Client: The target is the ATP-dependent Clp protease adapter protein ClpS from a Spirochaetaceae bacterium: MDNQFSTNSDVIFETNIQEPKKYQVVLLNDDYTTKEFVVEILTNIFYIDISEAVILMEKVHSKGQAVVGVYPYDIANTKATLAIQLARKNGFPLQCQLQEE

The starting design is a 93-residue minibinder: MSKKYKKYLKELVKLFEDKKEKKRLEKLIKKSSSSDLNAILFAILLRLYKEMKKKKFSKFTRRKIKRILRKFLKDVDLSPQSRKFIDKILRAR

The predicted pose of the binder on its target:
Amino acid sequence: MDNQFSTNSDVIFETNIQEPKKYQVVLLNDDYTTKEFVVEILTNIFYIDISEAVILMEKVHSKGQAVVGVYPYDIANTKATLAIQLARKNGFPLQCQLQEE
Amino acid sequence: MSKKYKKYLKELVKLFEDKKEKKRLEKLIKKSSSSDLNAILFAILLRLYKEMKKKKFSKFTRRKIKRILRKFLKDVDLSPQSRKFIDKILRAR
């Protein structure tokens, strides 16, 4: 019955199971990135429905930034990197940051 | 101009299967400025192109989509991004 993760009475088994830390991906406003491109990022990289993506795009514009997703680090970093890479490929200075939740 | 823009957007939104998203988009379109309509249209075009590539539309629906997009080209002052993408969709089989 006892293995690294099978004994239910052992402190090691129960205390070693943790959810991964989550990171917020934060999209920042700028004066050059188009509204169309922002919505493209939100729908294609972050898989946000069109109606919500438009609302988030407006929030980025009006508030200066918005959280566009929350993920474990590796996923958050990959999505932020993809967004920045696509932005630079299209000539946009779009900034995207991670914040620990 | 905005009146025709909103009319043609609503025609495209009627093609969506998700009833909740359809309703939310219709509300958004009513309230939107011209620049927000450009973003809404571009997002819809990306979605339609993806679905057309997946062969999810009947021949009839594809013709209807293309007919609506030709109305945009004729009647609406489109962003350069949206015009370019409409041309791409119209060339697609």

How does it sit on the target?

Consultant: All structures and outcomes here are computed predictions, judged at the interface rather than measured. The binder's helix 3 lays A39 against target K35, I40 against V54, F42 against E36 and E40, and L46 against E40. Binder F16, L25, A43 and R47 surround target I50.

On helix 2, binder R24 forms a salt bridge with target D49, and binder E21 hydrogen-bonds to target I50 and S51. Binder D36 pairs with target K35, while binder S79 and Q81 hydrogen-bond to target E36 and T34, respectively.

Client: In the first step, is predicted binding lost with L25->F/D36->S/N38->D/A39->L?

Consultant: Yes, it declines. Binder S36 gives up the salt bridge to target K35. F25 keeps the leucine's partners, D38 loses a marginal contact, and L39 reaches target V54. Packing shifts elsewhere too, with binder I40 leaving V54 and F16 leaving I50. No single mutation can be blamed.

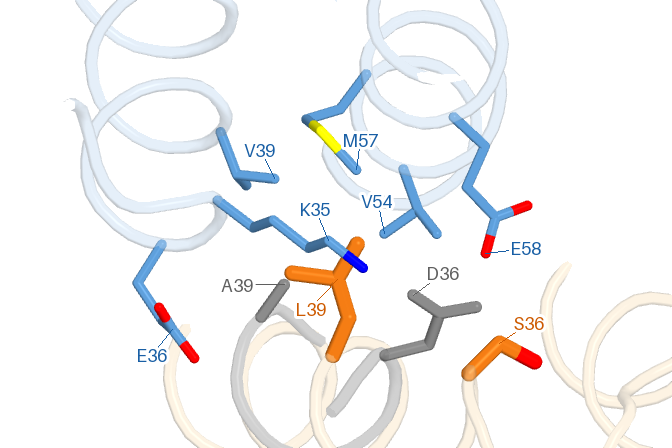
A39->L and D36->S near target K35, V54 and E58, with old side chains gray, new ones orange and target residues blue. These views use one predicted model apiece and draw its polar contacts as dashes; only those that persist from model to model count as bonds in the text.

Client: True or false: the D36->G variant is predicted to bind less tightly than the starting design.

Consultant: True, it is expected to bind less tightly. Glycine removes a negative charge near target E58, but also the salt bridge to K35 and most of the packing on E58. Those losses seem to outweigh any relief from repulsion.

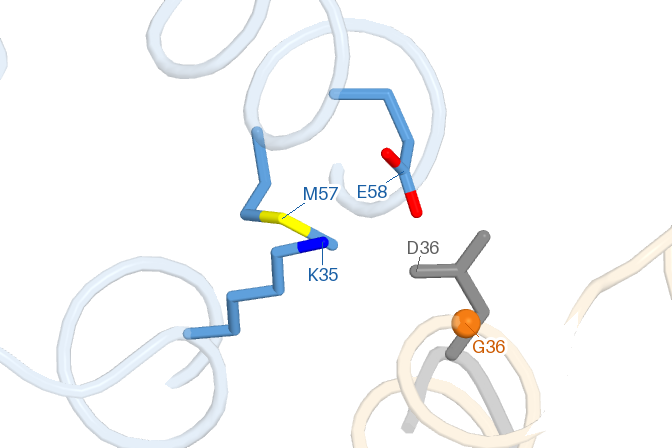
D36->G beside target K35, M57 and E58.

Client: Does I40->S raise, lower or preserve predicted binding?

Consultant: It lowers it sharply. Binder I40 rests on target V54, and with serine the binder has no reliable placement. A small polar group is probably a poor substitute in this hydrophobic contact.

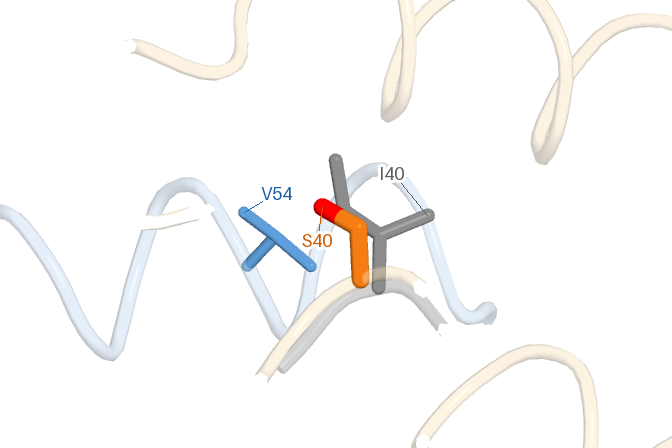
I40->S near target V54, with the variant laid onto the earlier design's pose.

Client: Does A39->E render the binder less effective?

Consultant: Yes, far less effective in the prediction. Binder A39 lies against target K35, so a glutamate might seem to offer a salt bridge, yet no dependable complex emerges. The spot may be too tight for a long, charged side chain.

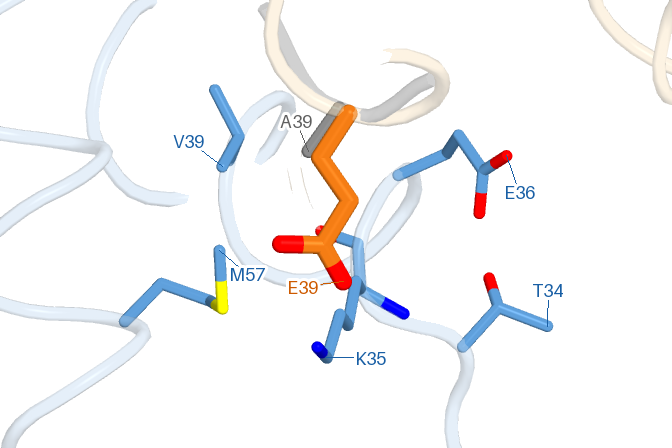
A39->E overlaid on the earlier pose, near target K35, E36, V39 and M57.

Client: How does I40->R fare compared with the best design so far?

Consultant: It is predicted to fare much worse. The packing on target V54 gives way to an uncertain pose. Arginine has length to spare, which suggests that size cannot replace isoleucine's compact, nonpolar surface.

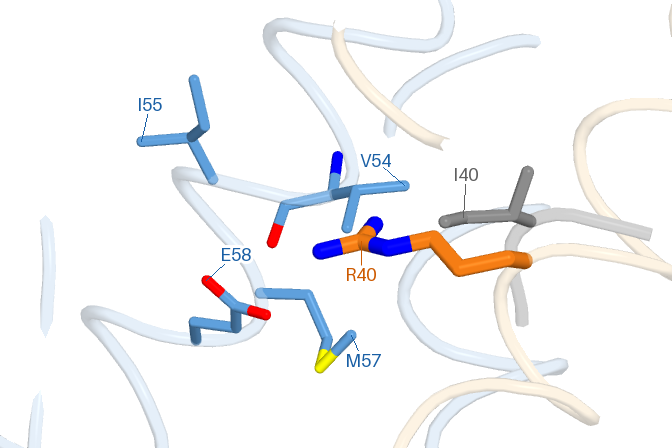
I40->R overlaid on the earlier pose, near target V54, I55, M57 and E58.

Client: I wonder whether R24->M makes this a weaker binder.

Consultant: Yes, a much weaker one, as modelled. Methionine touches target S51 but loses arginine's hydrogen bond to it and the salt bridge to D49. Binder E21 also loses its hydrogen bonds to I50 and S51. A positive charge probably suits this acidic edge of the target.

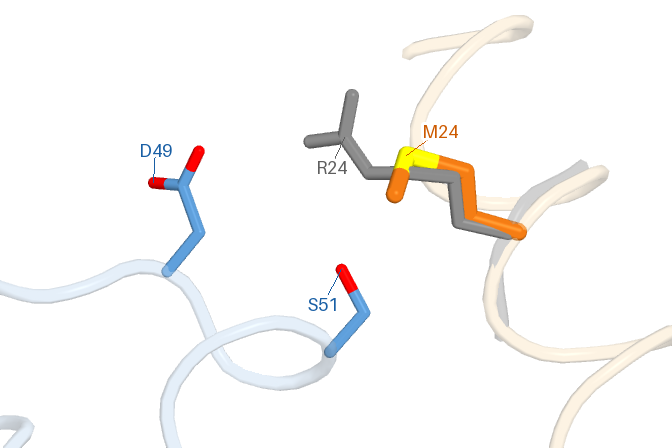
R24->M beside target D49 and S51.

Client: Is binding lost with I40->A?

Consultant: Yes, predicted binding falls steeply, and the pose becomes unreliable. Alanine is nonpolar but presumably too short to cover target V54. Together with serine and arginine, it suggests that binder position 40 needs both hydrophobicity and bulk.

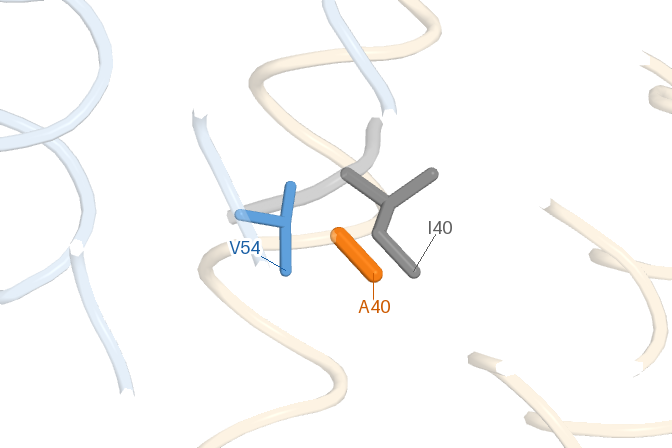
I40->A beside target V54.

Client: True or false: L46->F binds less tightly than the best design so far.

Consultant: True, far less tightly by prediction. Binder L46 lies against target E40. A rigid aromatic ring may not fit there, but without a trustworthy pose the contacts cannot confirm that.

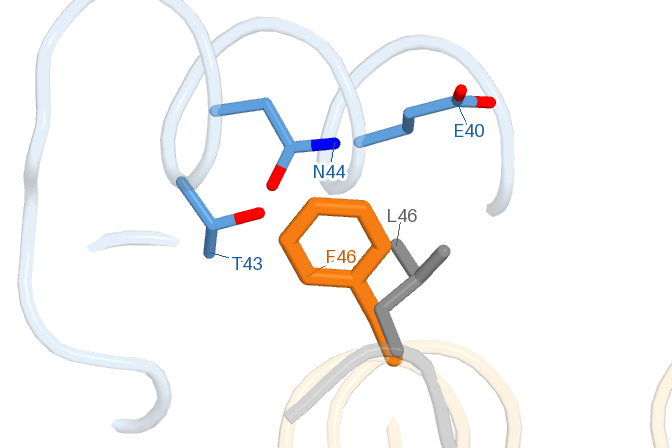
L46->F overlaid on the earlier pose, near target E40, T43 and N44.

Client: Does L28->Q/A39->I/L46->I/Q81->M raise, lower or preserve binding?

Consultant: It greatly lowers predicted binding. The original residues touch target S51 and V54, K35, E40, and T34 and E36, respectively, and the variant finds no convincing placement. Crowding at binder position 39 or losing Q81's hydrogen bond could contribute, but the effects cannot be separated. The starting design remains the best so far.

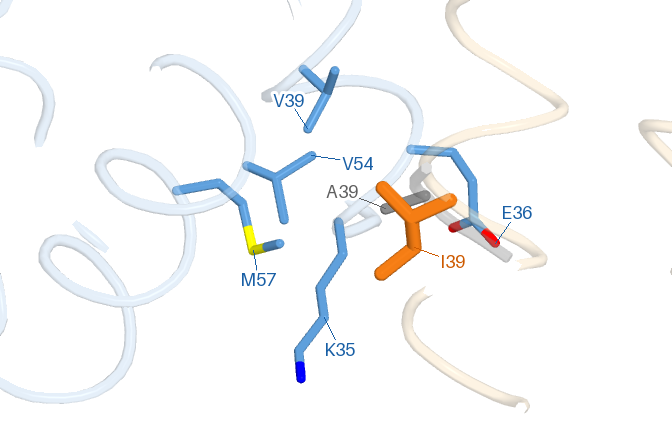
A39->I among target K35, E36, V39, V54 and M57.

Client: Does R24->K/D36->I/F42->Y/I68->T render the binder less effective?

Consultant: No, it is predicted to be more effective, and all four mutations carry forward. Binder K24 stays positive, pairing with target E52 instead of D49. I36 gives up the salt bridge to target K35 but packs against K35 and E58, without aspartate's like charge near E58. Y42 keeps the ring on target E36 and E40, and position 68 makes no lasting contact before or after.

Better packing with less repulsion at position 36 is a plausible reason, though nothing isolates it. Binder E21 loses its hydrogen bonds here too, so the missing charge looks the likelier problem with R24->M.

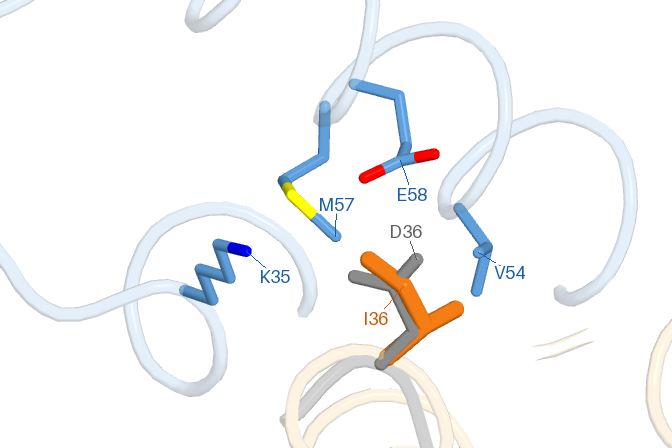
D36->I beside target K35, V54, M57 and E58.

Client: How does A39->S fare compared with this new design?

Consultant: Much worse, in the prediction. Where alanine sits against target K35, serine only grazes K35, V39 and M57. Binder S79 and Q81 also lose their hydrogen bonds to target E36 and T34. A hydroxyl may be costly in these largely nonpolar surroundings, enough to shift the binder.

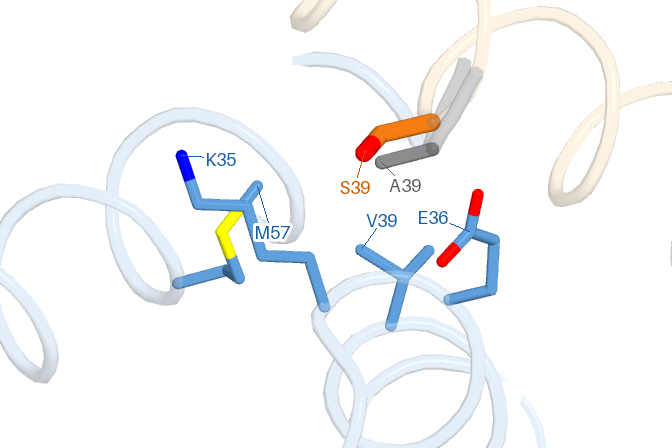
A39->S among target K35, E36, V39 and M57.

Client: Would F16->L/A43->V/L46->N/R47->M make this a weaker binder?

Consultant: Yes, it is expected to be far weaker. Binder F16, A43 and R47 all touch target I50, and L46 touches E40, while the variant has no well-defined pose. Disturbing the cluster around I50 is one possible cause, and a polar residue at 46 is another.

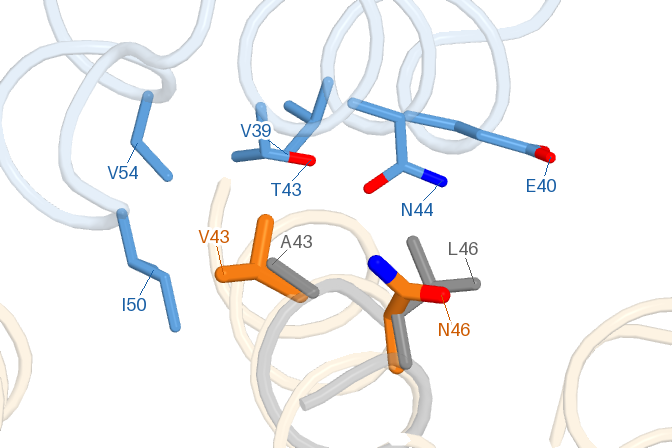
A43->V and L46->N overlaid on the earlier pose, near target V39, E40, T43 and I50.

Client: Is binding lost with K24->Y/L28->Y/A39->I/Y42->L?

Consultant: Yes, predicted binding drops heavily. The binder loses the charge that pairs with target E52 and the ring on E36 and E40, while gaining bulk at positions facing V54 and K35. Its placement is too uncertain to show new contacts. Both variants containing A39->I do badly, but neither tests it alone.

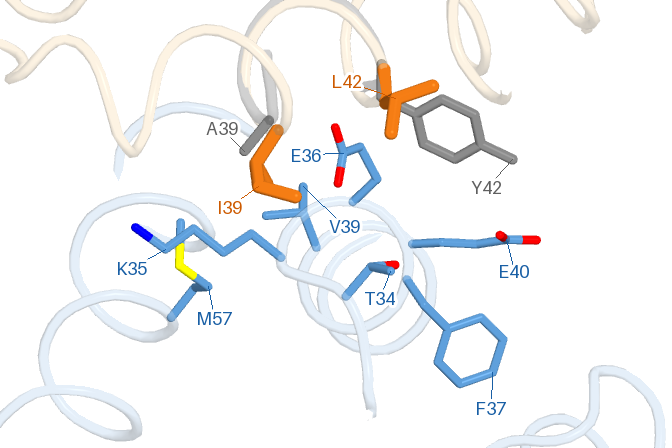
A39->I and Y42->L overlaid on the earlier pose, near target K35, E36, V39 and E40.

Client: True or false: K24->T/L25->F/S35->E/N38->Q binds less tightly than the best design so far.

Consultant: True, much less tightly as computed. Binder T24 trades the salt bridge for a contact with target S51, and E35 touches target K35 without serine's hydrogen bond. F25 and Q38 keep much the same contacts, while binder A43 leaves I50 and L28 shifts from S51 toward I55. This fits a need for positive charge at 24 without proving it.

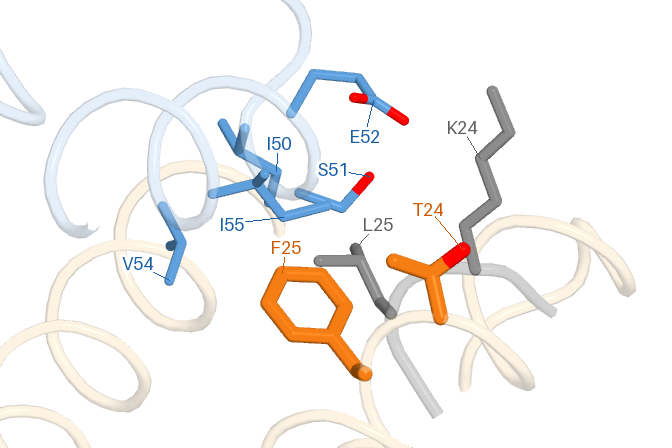
L25->F and K24->T near target I50, S51 and E52.

Client: Does S82->V raise, lower or preserve binding?

Consultant: It raises predicted binding, and the mutation is kept. On helix 5, binder S82 has no consistent target contact, whereas valine packs against target E36, probably extending the patch that binder Y42 and Q81 form there. Binder I36 also gains target M57, although L25 leaves S51 and S35 loses its hydrogen bond to K35.

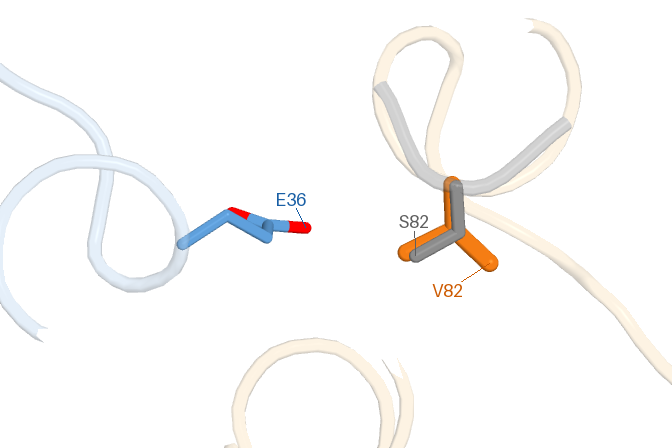
S82->V beside target E36.

Client: Does R93->N render the binder less effective?

Consultant: No, it is predicted to be about equally effective. Neither residue at the binder's C-terminus holds a contact with the target, which likely explains the result. The best design so far keeps R93.

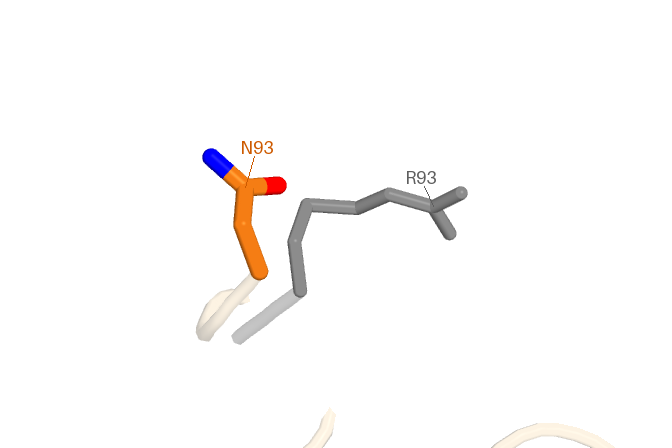
R93->N, with no target residue close enough to be drawn.

Client: Which design comes out best overall?

Consultant: The one from the S82->V step: MSKKYKKYLKELVKLFEDKKEKKKLEKLIKKSSSSILNAILYAILLRLYKEMKKKKFSKFTRRKIKRTLRKFLKDVDLSPQVRKFIDKILRAR

It carries R24->K/D36->I/F42->Y/I68->T/S82->V and is predicted to bind far better than the start, with a confidently modelled interface. In this final structure, binder K24 pairs with target D49 rather than E52, so either acid may serve as its partner.

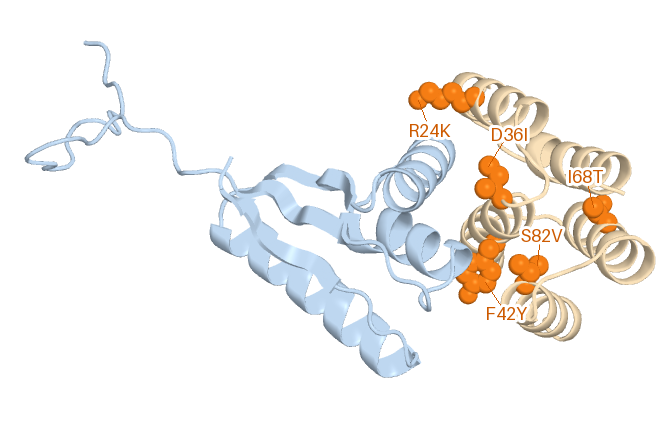
The final complex, with the target pale blue, the binder pale orange and side chains that differ from the start as orange spheres.

Client: What does this target want from a binder?

Consultant: The predictions favor a closely fitted helix 3, with a small, nonpolar A39 against target K35, a bulky hydrophobic I40 on V54, and leucine rather than phenylalanine at 46 on E40. The better designs also keep an aromatic ring at binder position 42 and the F16, L25, A43 and R47 cluster around target I50, though these are only changed in combinations.

Around that core, they favor a positive side chain at binder position 24 near target D49 and E52, and valine at 82 against target E36, alongside the hydrogen bonds from S79 and Q81. Binder position 36 seems to need a side chain that reaches target K35 or E58, as isoleucine does. They argue against glycine at 36, a neutral residue at 24, polar or larger residues at 39, and small or charged ones at 40.